Interviewer: The target is an archaeal HTH arsR-type domain-containing protein.

Target sequence: MRNVNRGLASRSKIIDAMEKGKTRINEISEKTGLTESCVSHHLRLLLRQRVVSSAVVGRGNRWSLTKYGQEKLG

Starting nanobody, numbered sequentially along the chain: QVQLQESGGGLVQAGGSLRLSCAASERTDSVFGMGWFRQAPGREREFLAQIRRRSGAAYYAESVKDRTTISRDNAKNTVYLEMNNLNADDTGIYFCAAILYYKGGRASNYQYWGQGTQVTVSS

Backbone model:
């Protein structure tokens, strides 16, 4: 049971960090305690689901939550 | 093992407001978010709002967002729902629910539910 939900727990921590204003993989990694590789993996999954979006700003990607993520609660 | 108890229901005049409380048992630290739903007779449970446990971000169903506020008091393990400008269509049983992980926003994704509190809006 516990290990089945590990990916869901990681995804939830990432969403929480982004709701607190973190936009870059290293910032999200520091806030969540997840590795940058793990954060990157989940962000790409969330991107395919349209829950997040990314844009290149300066030297790296800036990740943000979309309105679609908010609308999924209805 | 989260237990949820709603309070604050009852009879309300049309045009009035409701303020509901949802007290949670211990262990809300493992909860991703707390939500409110309602159910009119013969209808499915309808999502109203969710508030995130840690971030405090609040999300609302489009149909009620202009008159509804969800809030929390983490020290009391309590979540609140305020809804203004009530009408007869707001009559129903109001449920508090807890979701453990970020998933899609359907009721089936919520793991723990309160018993519900009746709200009746007089015409």

Designer: Every structure and effect on binding here is a computational prediction, not a measurement.

Interviewer: Take F32L. The binder's Phe32, in CDR1, rests against the target's Ser12 and Ile15. Is the mutant predicted to bind more strongly or more weakly than the starting design, our parent?

Designer: Much more weakly. No reliable pose emerges. Leucine is still hydrophobic, so the site may need the ring's broad, flat face.

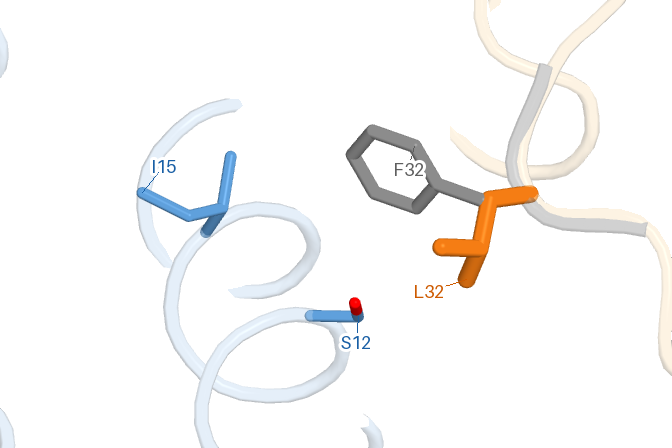
F32L overlaid on the parent's pose near Ser12 and Ile15, with the old side chain gray, the new one orange and target residues blue. In every panel, a dashed line is a polar contact in that particular model; the text follows the consensus of the predictions, so the two can differ.

Interviewer: In CDR3, Tyr101 lies against the target's Leu8 and Ala9. Is Y101W a poorer predicted binder?

Designer: Yes, far poorer. Tryptophan keeps both contacts and reaches the target's Asn5, but the binder's Lys103 leaves Leu8. The larger ring may disturb the loop.

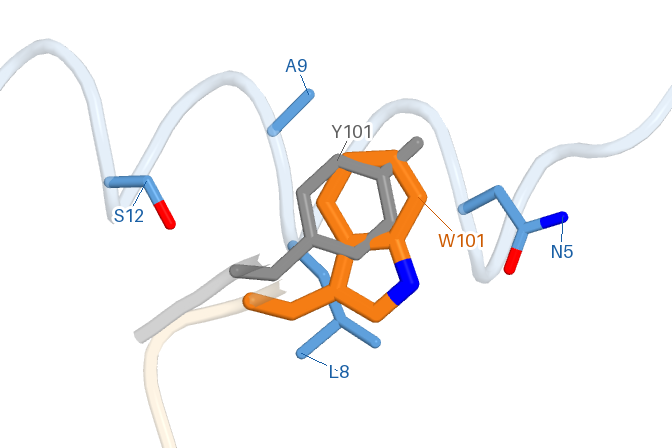
Y101W beside the target's Asn5, Leu8 and Ala9.

Interviewer: Next door, Tyr102 touches the target's Arg11, Ser12, Ile15 and Val51, with a backbone hydrogen bond to Ser12. Does Y102L weaken the modelled interaction?

Designer: Yes, severely. The binder has no dependable placement. Leucine probably cannot span the surface that tyrosine covers.

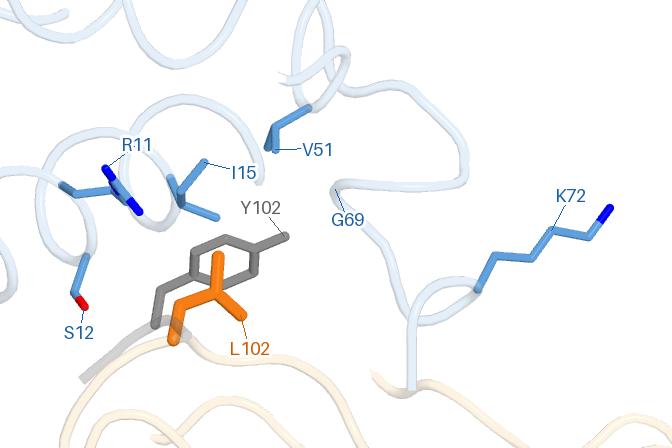
Y102L with the target's Arg11, Ser12, Ile15 and Val51.

Interviewer: And Y102R, replacing that same tyrosine with something long: stronger or weaker in the prediction?

Designer: Far weaker, again with an uncertain pose. Length seems no substitute for the ring, and a positive charge probably sits badly near the target's Arg11 and Ile15.

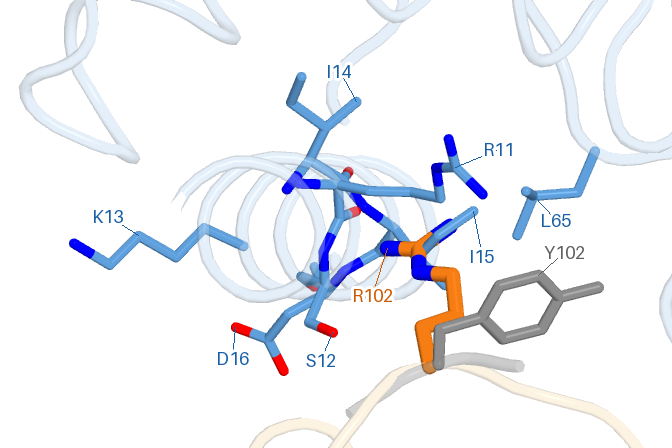
Y102R overlaid on the parent's pose near the target's Arg11, Ser12 and Ile15.

Interviewer: F32R puts arginine where the binder's ring meets the target's Ser12 and Ile15. Is a poorer binder expected?

Designer: Yes, much poorer, with no trustworthy pose. Since neither leucine nor arginine substitutes well, aromatic shape is the likely requirement.

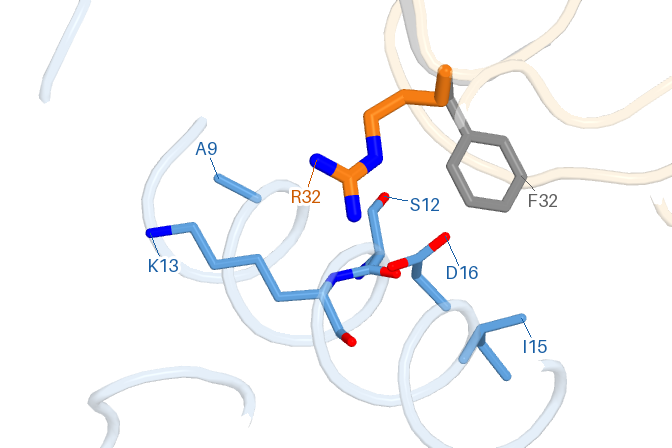
F32R overlaid on the parent's pose near the target's Ser12, Ile15 and Asp16.

Interviewer: Gln111, in CDR3, has no steady contact with the target. Does Q111N weaken the computed interaction?

Designer: No, it tightens, and this mutant becomes the parent. Asparagine makes no steady contact either, so the contacts don't explain the gain.

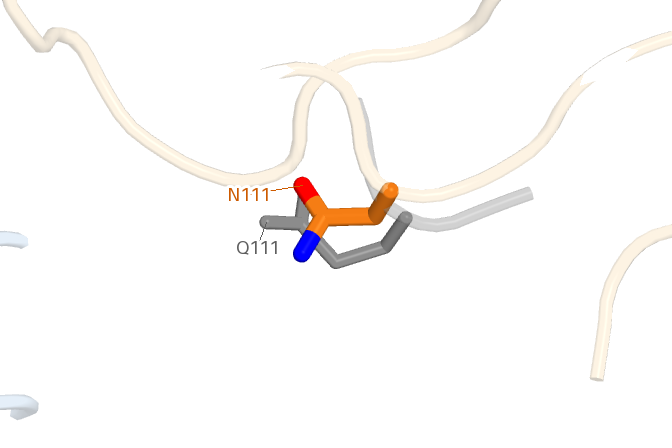
Q111N, with no target residue close enough to draw.

Interviewer: In this parent, Tyr102 also touches the target's Leu73 and hydrogen-bonds to the Gly69 backbone. Is Y102A predicted to be stronger or weaker?

Designer: Much weaker. Alanine makes backbone hydrogen bonds to the target's Arg11 and Ser12 but packs only against Ser12, and the binder's Arg52 loses a hydrogen bond to the target's Gln70. Backbone bonds apparently cannot make up for the missing ring.

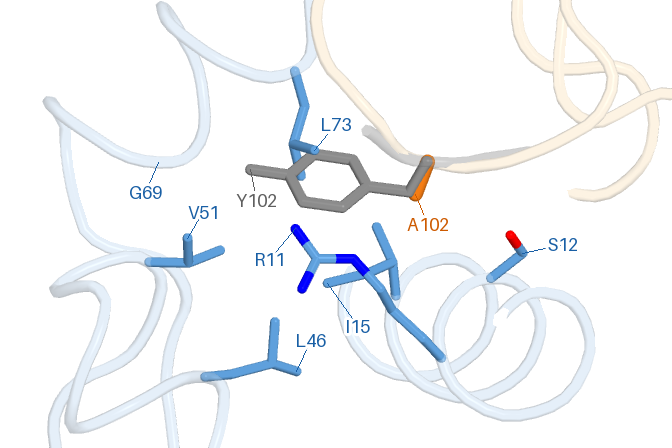
Y102A with the target's Arg11, Ser12, Ile15 and Leu73.

Interviewer: Y101L swaps the ring against the target's Leu8 and Ala9 for a branched side chain. Is that a poorer binder in the prediction?

Designer: Yes, by a wide margin. Leucine touches the same two residues, so the contacts leave the drop unexplained.

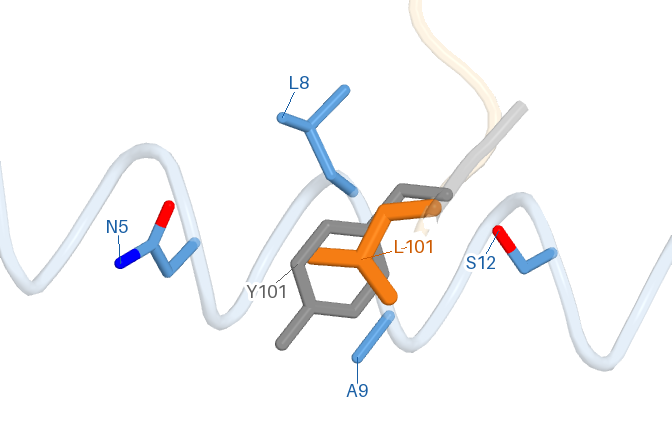
Y101L beside the target's Leu8 and Ala9.

Interviewer: Phe32 still meets the target's Ser12 and Ile15. Does F32L weaken the predicted interaction now that the parent carries Q111N?

Designer: Yes, sharply, and the pose is unreliable. The apparent need for the ring holds in both backgrounds.

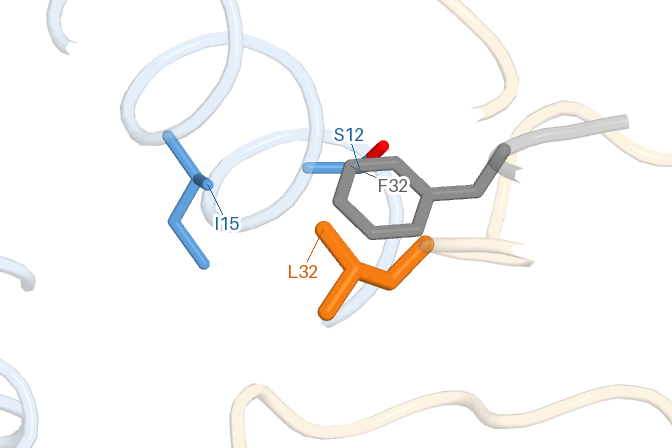
F32L beside the target's Ser12 and Ile15.

Interviewer: Ser55, in CDR2, hydrogen-bonds to the target's Glu19, makes a backbone hydrogen bond with Asp16, and nestles against Glu19 and Lys20. Is S55N expected to be stronger or weaker?

Designer: Far weaker, without a credible pose. Asparagine can hydrogen-bond too, but may be too large for the space the hydroxyl occupies.

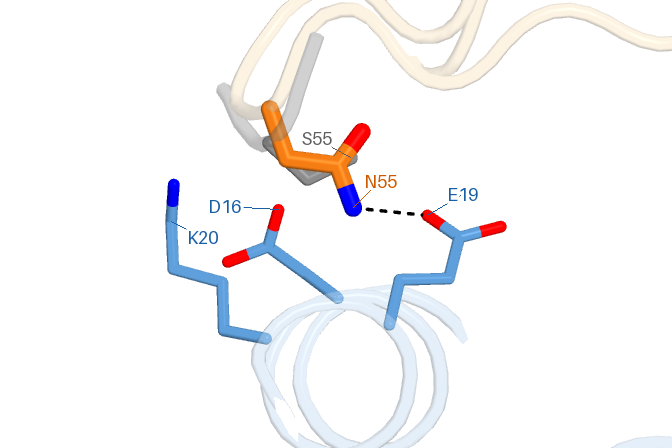
S55N with the target's Asp16, Glu19 and Lys20.

Interviewer: Its neighbour Arg54 lies against the target's Asp16 and near the like-charged Lys20. Is R54S a poorer predicted binder?

Designer: No, a better one, and it becomes the parent. Serine hydrogen-bonds to both Asp16 and Lys20. A neutral hydroxyl can donate to the acid and accept from the amine, and it probably relieves repulsion too. The gain comes even though the binder's Tyr102 stops touching the target's Arg11.

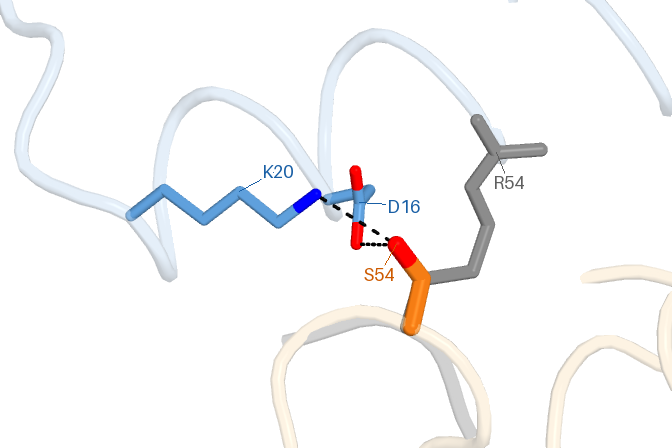
R54S with the target's Asp16 and Lys20.

Interviewer: With serine beside it, Ser55 keeps its contacts with the target's Asp16, Glu19 and Lys20. Does S55N weaken the modelled interaction here?

Designer: Yes, greatly, and the placement is again uncertain. A smaller neighbour doesn't help, suggesting that the constraint belongs to position 55 itself.

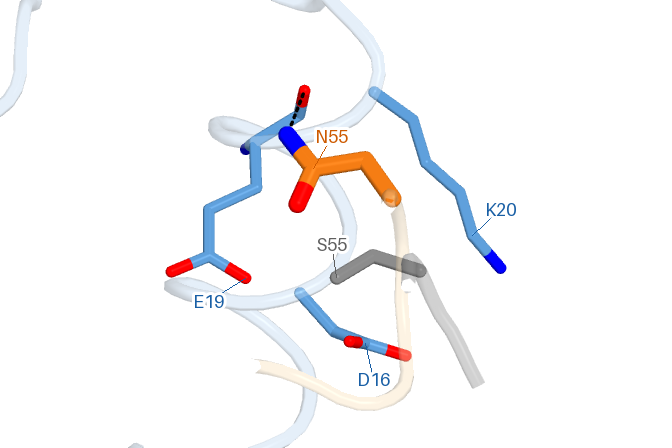
S55N near the target's Asp16, Glu19 and Lys20.

Interviewer: Tyr59, also in CDR2, hydrogen-bonds to the target's Glu19 and packs against Glu19, Gln70 and Leu73. Is Y59A computed to be stronger or weaker?

Designer: Much weaker. Alanine touches only the target's Glu71. The binder's Arg52 gains a hydrogen bond to the Gln70 backbone, and its Tyr102 trades Leu73 for Lys72. Those adjustments seemingly cannot replace a side chain that bridges Glu19 and the target's C-terminal end.

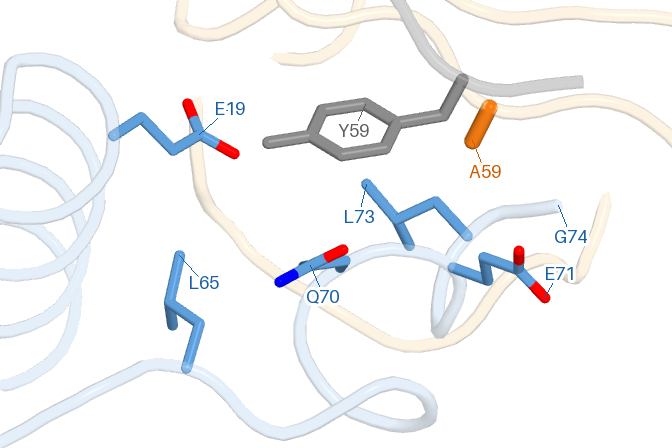
Y59A with the target's Glu19, Gln70, Glu71 and Leu73.

Interviewer: Ala57, in the same loop, touches the target's Glu19. Is A57V a poorer binder by prediction?

Designer: No, an equivalent one, so the parent stays. Valine keeps that contact, while the binder's Tyr102 loses the target's Leu73. There seems to be room for a little bulk, but no reward.

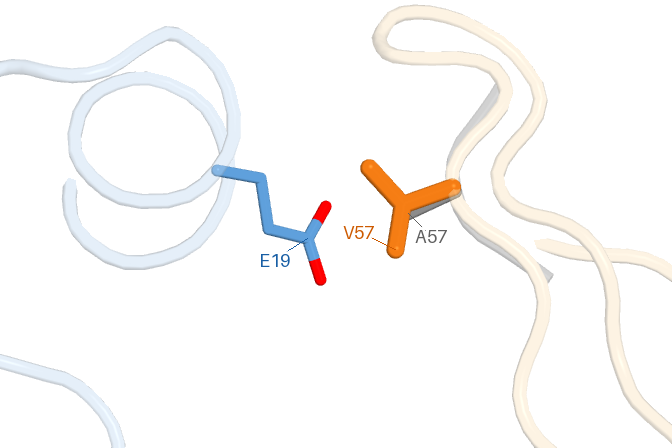
A57V beside the target's Glu19.

Interviewer: Arg106, in CDR3, only grazes the target's Gly74. Does R106K weaken the predicted interaction?

Designer: No, it is essentially unaffected, and the mutation isn't kept. Lysine just brushes the target's Leu73. Exchanging one positive side chain for another at the rim probably changes little.

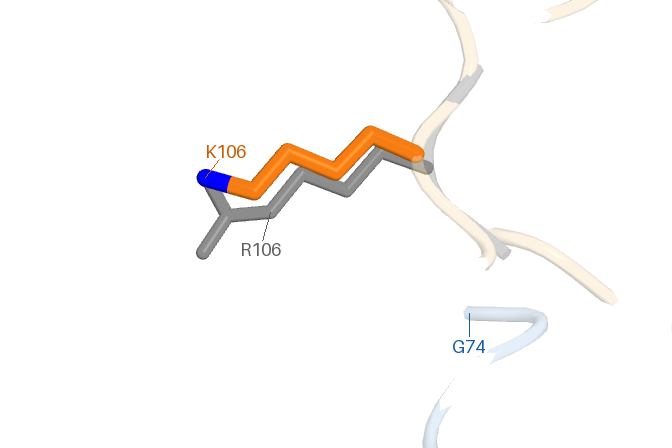
R106K near the target's Gly74.

Interviewer: Y59H keeps a ring where tyrosine contacts the target's Glu19, Gln70 and Leu73. Stronger or weaker, as modelled?

Designer: Far weaker. Histidine retains Gln70 and Leu73 and hydrogen-bonds to the Gln70 backbone, but misses Glu19. Alanine loses Glu19 too, so tyrosine's reach to that acid is probably what matters.

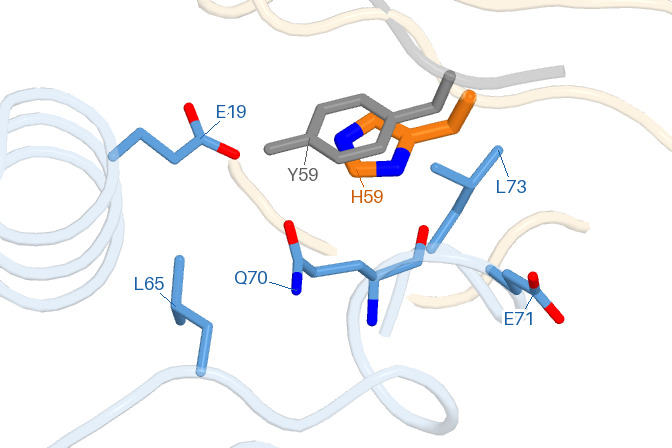
Y59H with the target's Glu19, Gln70 and Leu73.

Interviewer: Tyr101 now lies against the target's Asn5, Leu8 and Ala9. Is Y101S expected to be a poorer binder?

Designer: No, a better one, and it becomes the parent. Serine touches only Leu8, but other binder residues adjust. Arg52 hydrogen-bonds to the target's Leu73 backbone, Tyr59 reaches Gly74, and Tyr102 gains Leu8 while giving up Val51. A small polar residue may let the binder settle in a way that tryptophan and leucine don't, though those mutants have earlier parents.

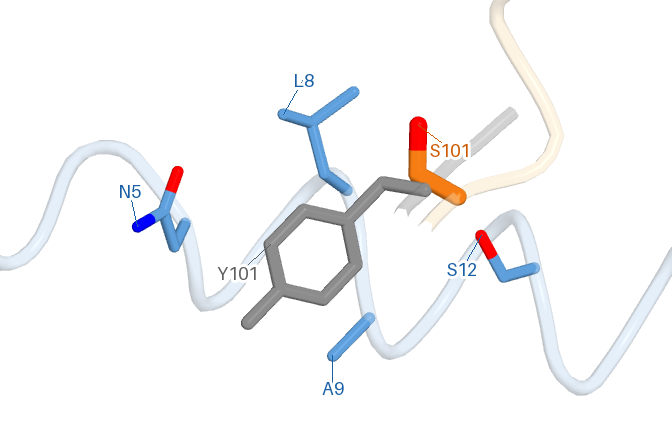
Y101S beside the target's Asn5, Leu8 and Ala9.

Interviewer: Lys103, in CDR3, packs against the target's Leu8. Does K103G weaken the computed interaction?

Designer: Yes, greatly. Glycine scarcely touches the target's Leu73, and the pose shifts. The binder's Tyr102 regains Val51 and its Gly104 forms a backbone hydrogen bond with Leu73, but its Arg52 loses the bond to Leu73, and its Tyr59 leaves Leu73 and Gly74. Lysine's hydrocarbon stem may brace the loop against Leu8, whereas glycine could leave it too flexible.

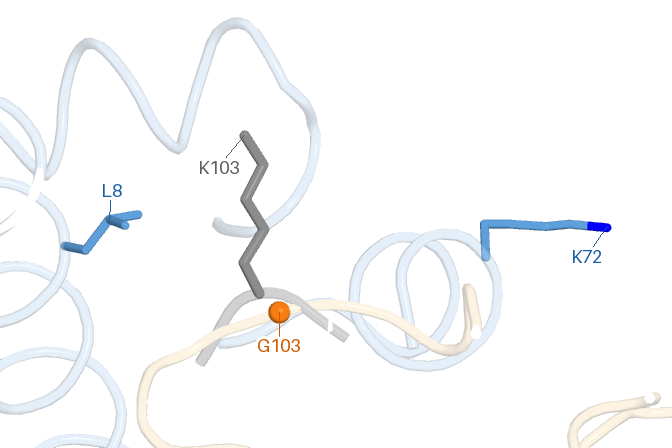
K103G with the target's Leu8 and Lys72.

Interviewer: Which design comes out best overall?

Designer: The one carrying R54S+Y101S+Q111N. It is predicted to bind far better than the starting design, with a confidently modelled interface.

Final sequence: QVQLQESGGGLVQAGGSLRLSCAASERTDSVFGMGWFRQAPGREREFLAQIRRSSGAAYYAESVKDRTTISRDNAKNTVYLEMNNLNADDTGIYFCAAILSYKGGRASNYNYWGQGTQVTVSS

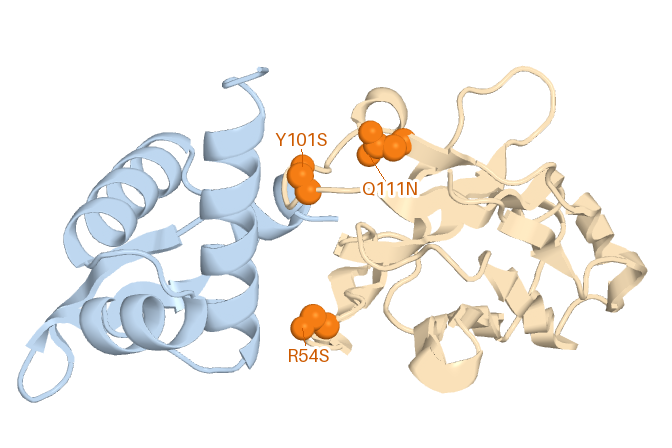
The final complex, with the target pale blue, the binder pale orange and the side chains changed by R54S+Y101S+Q111N as orange spheres.

Interviewer: What does this target want from a binder?

Designer: The predictions favor aromatic rings at binder positions 32 and 102, covering the target's helix around Ser12 and Ile15. In CDR2, they favor small hydroxyls at 54 and 55 facing the target's Asp16, Glu19 and Lys20, and a tyrosine at 59 long enough to reach Glu19. The binder's Arg52 also forms a salt bridge with that glutamate, and its Gly104 and Gly105 make backbone hydrogen bonds with the target's Lys72 and Gly74, though no mutant tests those roles.

Near the target's Leu8, the predictions favor serine at binder position 101 and keeping lysine at 103. Asparagine is preferred at 111 for unclear reasons, while 57 and 106 tolerate the conservative swaps. They argue against replacing the rings at 32, 59 and 102, enlarging Ser55, putting tryptophan or leucine at 101 or glycine at 103, and placing a positive charge beside the target's Lys20.